Q: How does a binder grip a site that mixes positive charges, aromatic rings and exposed backbone? The target is UPF0102 protein EYP82_06260 from Aquificota, and the design is an 89-residue minibinder.

Target: MNKRKIGIQKENLAVNYLKNKGYKIIKQNFYTKYGEIDIIAKNKDTLVFIEVRSKSYNKFGTPEETINKTKQRKIINTAKIFLKNYNLDFEEIRFDVIAIFEENINHIENAFHLE

Starting binder: SLRERFKAEARELFRKMRAKMPSLYGDLTEEEADQMVEDAFDDDDQYERFRGMLRDTIEIAARQSPELAAVLRREFEALMAVIDAAADQ

Predicted starting complex, target first:
Amino acid sequence: MNKRKIGIQKENLAVNYLKNKGYKIIKQNFYTKYGEIDIIAKNKDTLVFIEVRSKSYNKFGTPEETINKTKQRKIINTAKIFLKNYNLDFEEIRFDVIAIFEENINHIENAFHLE
Amino acid sequence: SLRERFKAEARELFRKMRAKMPSLYGDLTEEEADQMVEDAFDDDDQYERFRGMLRDTIEIAARQSPELAAVLRREFEALMAVIDAAADQ
């Protein structure tokens, strides 16, 4: 099974998880010259930009829970383009990570912030 | 070649979209746009990213001008159908 098919399966798991938690899915796989955002969803008045990834561990078996600054900037810049082109009502924005291994989902709210 | 013809058609469609959608593409140079088209024909993942980006452009355009979106959608669907059919052979 190639990496793209595995990534699609994980993205679908994340979408189902979010829907079950009451999120409304706005957009999936939004691309710009700066990068991409896997899932854009709304929870009440919060617009949430979500990165989906596999759970990863370093060579010492410790979980890798952070998004590096380069990746954060790509997501933020892509989110700015989305906001400029989609007129949505919201009071807040948030950047989340959903880390998946098999069926196990770890949802990290506010994984990083603008700036 | 067939691939170069598809690139040329994709480049022209993308140029039309960029001209009509400065809020989405206004800071994209001609060189960057040409590179994005080149990259789209390098592998299936990059092709699907580019295809999705063009589809999103049509969705955004529809909020401004349904007539523009209809023209762009017709051109987009025609081009993607020919590319997809050729890839299946």
């Amino acid at each position: 099974m190639n990496k793209r098919k595995i990534g699609i399966q994980k993205e679908n798991l994340a979408v189902n998880y979010l829907k079950n938690k009451g999120y409304k899915i706005i957009k999936q796989n939004f691309y710009t010259k700066y990068g991409e955002i896997d899932i854009i969803a709304k929870n009440k008045d919060t617009l949430v930009f979500i990165e989906v990834r596999s759970k990863s561990y370093n060579k010492f078996g410790t979980p890798e829970e952070t998004i590096n600054k380069t990746k954060q900037r790509k997501i933020i810049n892509t989110a700015k383009i989305f906001l400029k082109n989609y007129n949505l009502d919201f009071e807040e924005i948030r950047f989340d990570v959903i880390a998946i291994f098999e069926e196990n989902i770890n949802h990290i709210e506010n994984a990083f912030h603008l700036e | 070649s067939l691939r170069e013809r598809f690139k040329a058609e994709a480049r022209e469609l993308f140029r039309k979209m960029r001209a009509k959608m400065p809020s989405l593409y206004g800071d994209l140079t001609e060189e960057e746009a040409d590179q994005m088209v080149e990259d789209a024909f390098d592998d299936d993942d990059q092709y699907e990213r580019f295809r999705g980006m063009l589809r999103d452009t049509i969705e955004i355009a529809a909020r401004q001008s349904p007539e523009l979106a209809a023209v762009l959608r017709r051109e987009f669907e025609a081009l993607m159908a020919v590319i997809d059919a050729a890839a299946d052979q």

A: Charges need partners, rings need cover, and backbone offers hydrogen bonds. All structures and outcomes here are computed predictions, not measurements. Each round modifies the template, the best design so far.

Q: Binder Leu28 rests against target Lys33, while Glu59 salt-bridges target Lys27 and hydrogen-bonds target Tyr86. Does changing leucine 28 to valine and glutamate 59 to leucine strengthen or weaken the complex?

A: It weakens it greatly in the prediction, leaving no reliable pose. Leucine cannot make glutamate's polar bonds, which may contribute.

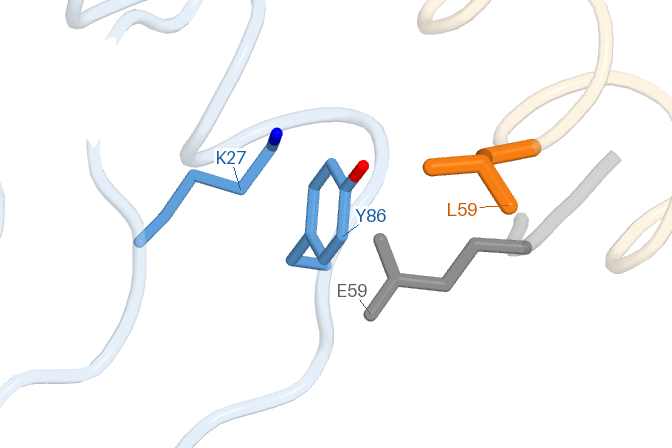
Glutamate 59 to leucine, with the old side chain gray, the new one orange, and target Lys27 and Tyr86 blue. These views use one predicted model apiece and draw its polar contacts as dashes; the text counts only contacts that most of the models share.

Q: Binder Ser23 hydrogen-bonds target Asn85, and Asp56 pairs with target Lys27. Do serine 23 to aspartate and aspartate 56 to asparagine make the binder stick better?

A: No, predicted binding is much worse. Asp23 only grazes target Lys84, while Asn56 meets target Phe30 and the Tyr31 backbone. These contacts probably cannot replace the lost salt bridge and hydrogen bonds.

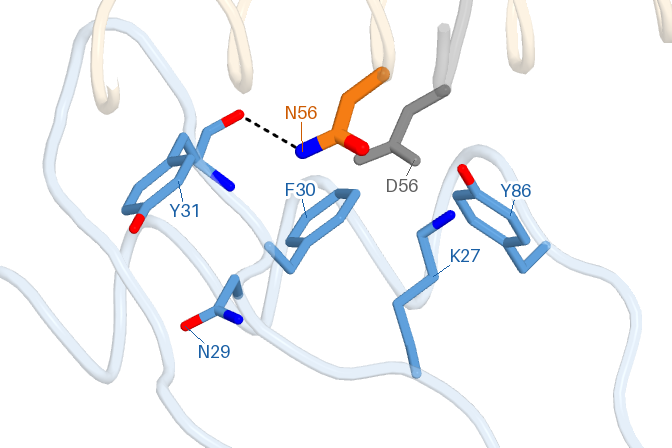
Aspartate 56 to asparagine, near target Lys27, Phe30 and Tyr31.

Q: Binder Glu48 brushes target Arg4, Arg49 lies on target Tyr31 and pairs with target Glu36, and Glu75 and Asp88 make no lasting contact. Do glutamate 48 to histidine, arginine 49 to tyrosine, glutamate 75 to aspartate and aspartate 88 to glutamate compromise recognition?

A: No, predicted recognition improves, and this becomes the template. His48 packs against target Arg4. Tyr49 covers target Tyr31 and Gly35 and hydrogen-bonds the backbone of Thr32 and Gly35. A ring with a polar tip plausibly suits that surface, though no substitution is isolated.

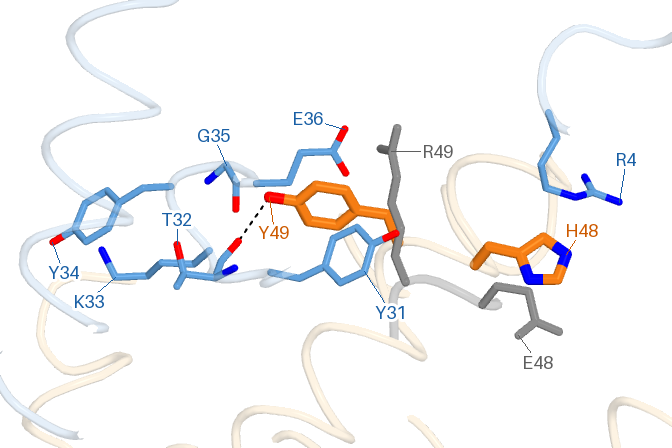
Arginine 49 to tyrosine and glutamate 48 to histidine, near target Arg4, Tyr31 and Gly35.

Q: Binder Met17 has no steady target contact, and Glu59 still holds target Lys27 and Tyr86. Do methionine 17 to phenylalanine and glutamate 59 to aspartate strengthen or weaken the complex?

A: They strengthen the modelled complex, and both join the template. Asp59 keeps the bond to target Tyr86 but loses the salt bridge, while binder Leu24 gains a backbone hydrogen bond to target Lys33. Phe17 might improve internal packing, but the contacts leave the cause unclear.

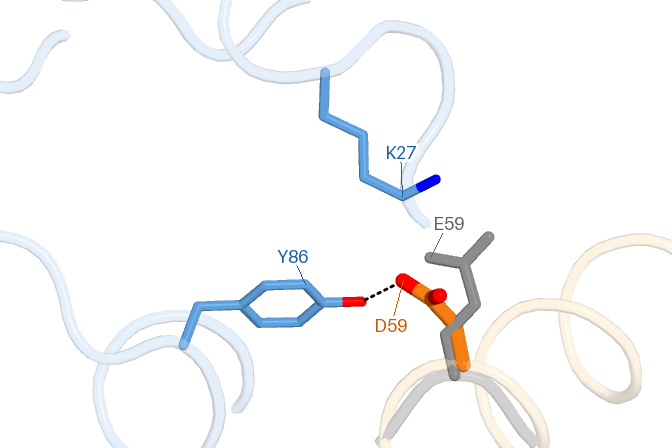
Glutamate 59 to aspartate, near target Lys27 and Tyr86.

Q: Binder Phe6 lies outside the interface, and Gly52 grazes target Tyr31. Do phenylalanine 6 to arginine and glycine 52 to arginine compromise recognition?

A: Yes, predicted recognition suffers badly, although Arg52 reaches target Tyr31 and the Asn29 backbone. Those gains do not explain the drop; perhaps a charge at position 6 unsettles the binder's fold.

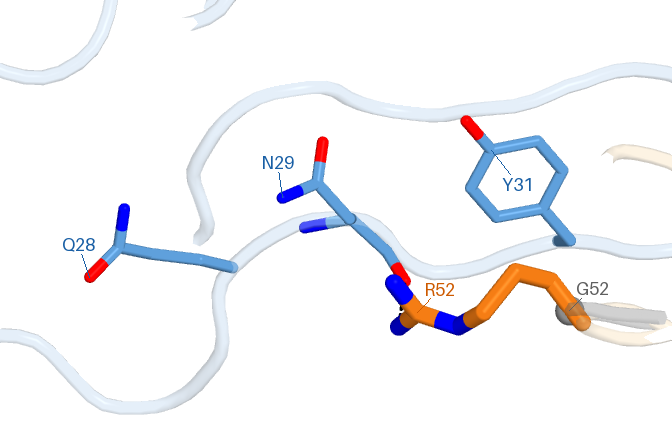
Glycine 52 to arginine, near target Asn29 and Tyr31.

Q: Binder Leu28 and Asp45 skim target Lys33 and Arg4, respectively. Tyr49 covers target Tyr31, and Asp56 engages target Lys27, Phe30 and the Tyr31 backbone. Do leucine 28 to alanine, aspartate 45 to proline, tyrosine 49 to isoleucine and aspartate 56 to leucine improve binding?

A: No, expected binding is far worse, with no dependable placement. The new side chains cannot hydrogen-bond, and proline may distort the third helix.

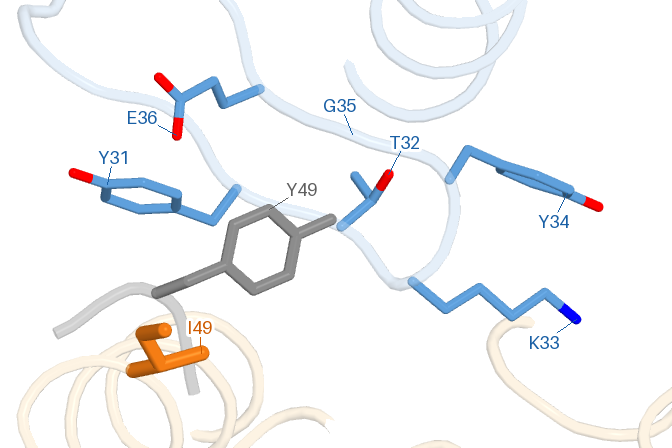
Tyrosine 49 to isoleucine, overlaid on the template's pose near target Tyr31 and Gly35.

Q: Binder Tyr49 bonds to the target backbone, and Ile60 sits against target Phe30, Asn85 and Tyr86. Do tyrosine 49 to asparagine and isoleucine 60 to valine strengthen or weaken the complex?

A: They weaken the predicted complex sharply. Asn49 keeps only target Tyr31, and Val60 loses target Phe30. Both may be too short.

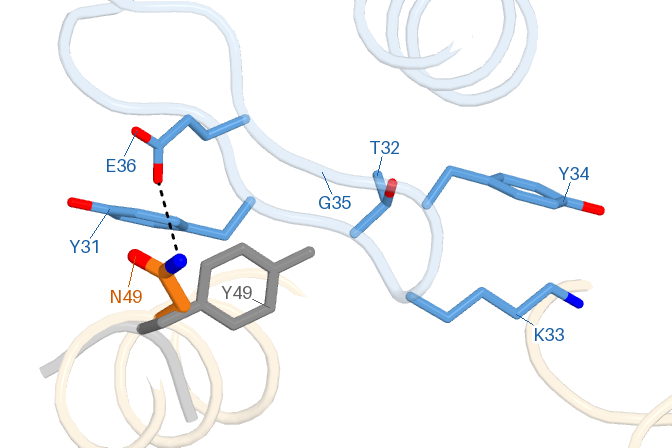
Tyrosine 49 to asparagine, near target Tyr31, Thr32 and Gly35.

Q: Binder Tyr25 and Leu28 brush target Lys33, His48 meets target Arg4, and Tyr49 spans target Tyr31 and Gly35. Do tyrosine 25 to phenylalanine, leucine 28 to valine, histidine 48 to valine and tyrosine 49 to glutamine compromise recognition?

A: No, predicted recognition is about the same, and the template stays. Gln49 keeps target Tyr31 without the backbone bonds, and Val48 still meets target Arg4. New contacts may compensate: Phe25 settles on target Lys33, and binder Arg55 bonds to the target's Asn29 backbone.

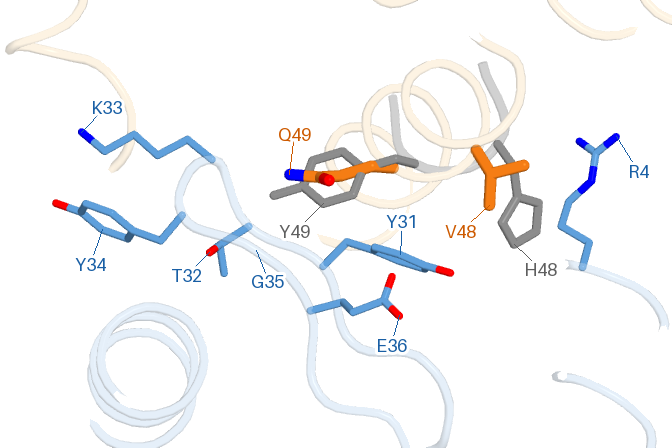
Tyrosine 49 to glutamine and histidine 48 to valine, near target Arg4 and Tyr31.

Q: Binder Tyr25 skims target Lys33, and Asp56 pairs with target Lys27. Do tyrosine 25 to phenylalanine and aspartate 56 to asparagine make the binder stick better?

A: No, computed binding is much worse. Asn56 keeps target Phe30 and the Tyr31 backbone but loses the salt bridge, which binder Asp59 takes up. Since the previous round tolerates Phe25, the charge probably matters specifically at position 56.

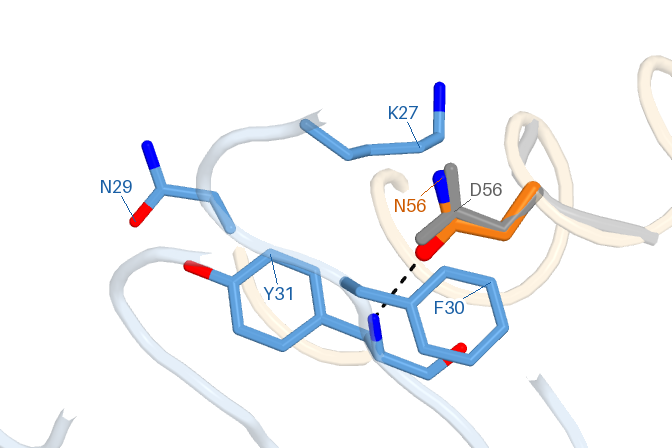
Aspartate 56 to asparagine, beside target Lys27, Phe30 and Tyr31.

Q: Binder Leu24 touches target Lys33 and Ile81, Asp44 and Asp45 graze target Arg4, and Asp56 holds target Lys27. Do leucine 24 to threonine, aspartates 44 and 45 to glutamate, and aspartate 56 to asparagine strengthen or weaken the complex?

A: They weaken the modelled complex greatly, and its arrangement is uncertain. Neutralizing position 56 is again a suspect.

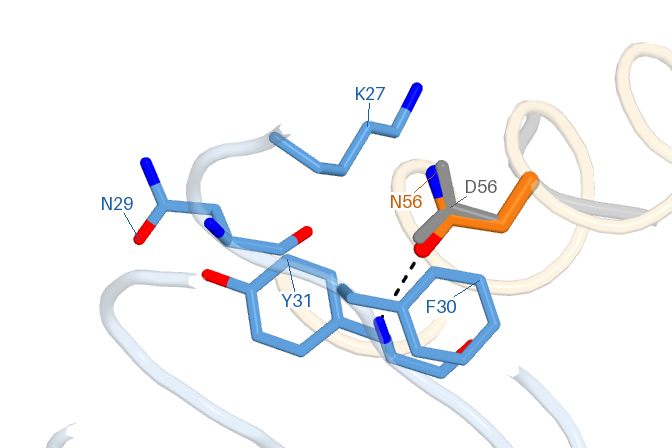
Aspartate 56 to asparagine, with target Lys27, Asn29 and Phe30.

Q: Binder Asp27 salt-bridges target Lys33, and Asp44 brushes target Arg4. Do aspartate 27 to tyrosine and aspartate 44 to proline compromise recognition?

A: Yes, predicted recognition falls steeply. Tyr27 hardly reaches target Lys33, binder Leu24 loses its bond to that lysine, and Pro44 makes no steady contact. The loop probably needs its acid, though proline may also hurt.

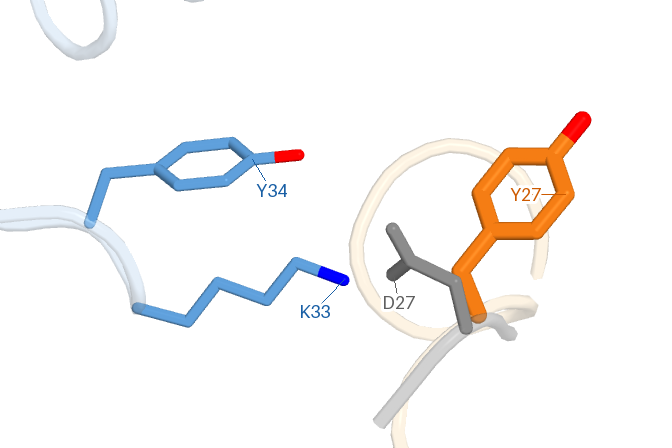
Aspartate 27 to tyrosine, near target Lys33 and Tyr34.

Q: Binder Leu24 and Asp27 hold target Lys33, while Tyr49 and Ile60 cover target rings. Do leucine 24 to valine, aspartate 27 to glycine, tyrosine 49 to aspartate and isoleucine 60 to valine improve binding?

A: No, predicted binding is far worse, without a trustworthy pose. Every side chain shrinks, and target Glu36 may repel Asp49.

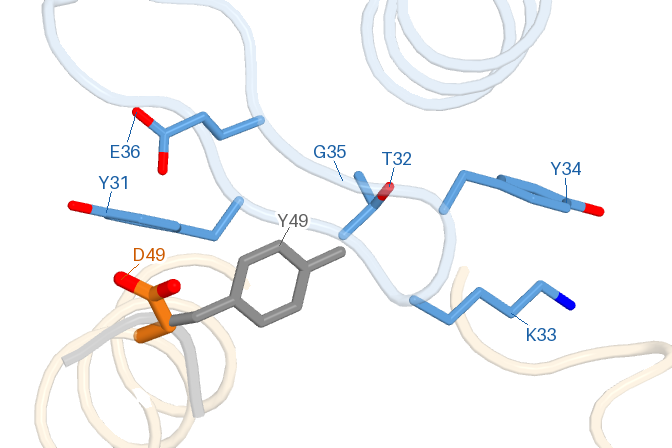
Tyrosine 49 to aspartate, near target Tyr31 and Glu36.

Q: Binder Tyr25, His48, Tyr49 and Ile60 lie by target Lys33, Arg4, Tyr31 and Phe30, respectively. Do tyrosine 25 to isoleucine, histidine 48 to serine, tyrosine 49 to glutamine and isoleucine 60 to threonine strengthen or weaken the complex?

A: They weaken the computed complex severely, and no clear pose emerges. Gln49 is tolerated earlier, so lost packing at the other positions seems the likelier cause.

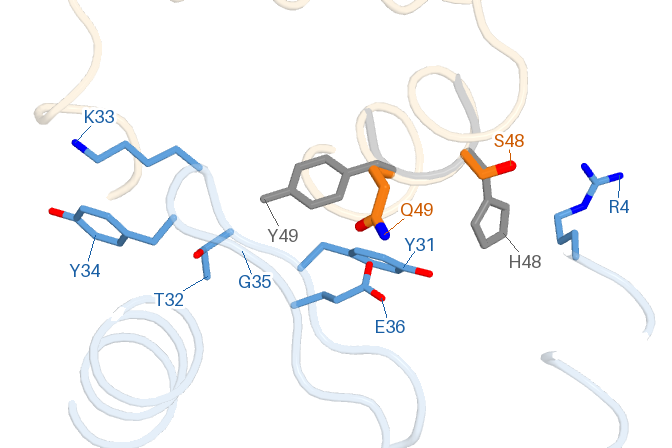
Tyrosine 49 to glutamine and histidine 48 to serine, overlaid on the template's pose near target Arg4 and Tyr31.

Q: Binder Leu28 grazes target Lys33, and Met53 lies along target Tyr31, Thr32 and Lys33. Do leucine 28 to arginine and methionine 53 to isoleucine compromise recognition?

A: Yes, predicted recognition is badly compromised, with the placement unresolved. Arginine may repel the lysine, and branched isoleucine may fit less well than flexible methionine.

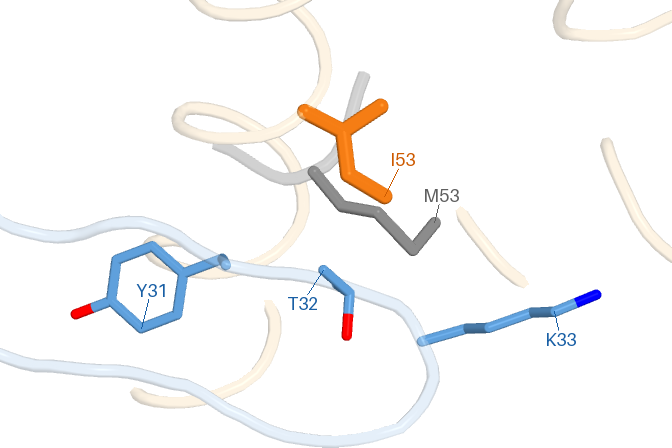
Methionine 53 to isoleucine, near target Tyr31, Thr32 and Lys33.

Q: Binder Leu24 meets target Ile81, Asp44 skims target Arg4, and Asp56 and Ile60 share target Phe30. Do leucine 24 to glutamine, aspartate 44 to glutamate, aspartate 56 to alanine and isoleucine 60 to alanine make the binder stick better?

A: No, expected binding is much worse, with no convincing pose. The alanines probably give up both a salt bridge and nonpolar packing.

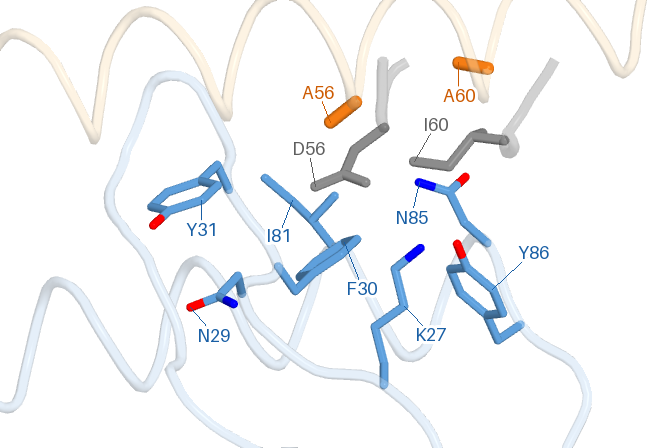
Aspartate 56 and isoleucine 60 to alanine, near target Lys27, Phe30 and Tyr86.

Q: Binder Leu24 touches target Ile81, while Tyr49, Met53 and Asp56 all contact target Tyr31. Do leucine 24 to threonine, tyrosine 49 to tryptophan, methionine 53 to phenylalanine and aspartate 56 to isoleucine strengthen or weaken the complex?

A: They weaken the predicted complex greatly, leaving its geometry uncertain. Bulkier rings may crowd the surface, and position 56 again loses its charge.

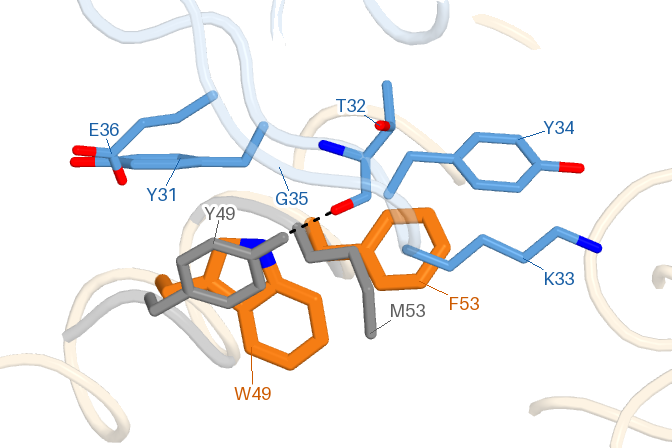
Tyrosine 49 to tryptophan and methionine 53 to phenylalanine, near target Tyr31 and Lys33.

Q: Which design comes out best?

A: The template from round four, which also carries round three's substitutions, is predicted to bind far better than the start.

Its sequence: SLRERFKAEARELFRKFRAKMPSLYGDLTEEEADQMVEDAFDDDDQYHYFRGMLRDTIDIAARQSPELAAVLRRDFEALMAVIDAAAEQ

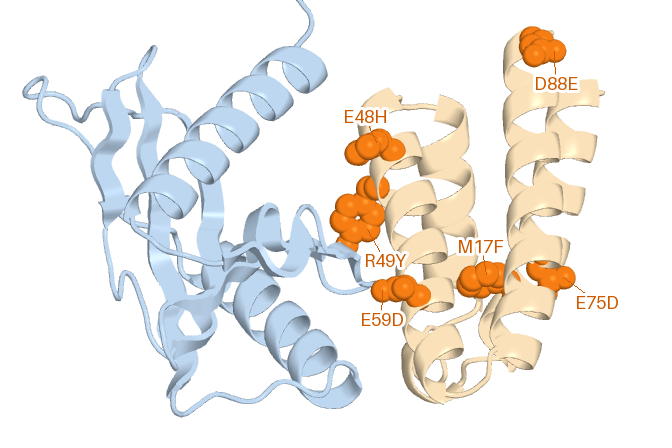
The final complex, target pale blue and binder pale orange, with side chains that differ from the start as orange spheres.

Q: What does this target want from a binder?

A: The predictions favor acids facing its lysines: binder Asp56 at target Lys27, and binder Asp27 at target Lys33. Along the binder's third helix, they favor flexible Met53 and nonpolar Ile60 against the target's aromatic patch, with Tyr49 supplying a ring and hydrogen bonds, although glutamine serves there in one combination. Binder Leu24 adds packing at target Ile81 and His48 at target Arg4, while Asp59 and Arg63 engage target Tyr86.

They disfavor designs that neutralize binder position 27 or 56, shrink Ile60, replace Met53 with branched or aromatic residues, or put proline in the third helix. Because substitutions always come in groups, each preference remains an inference.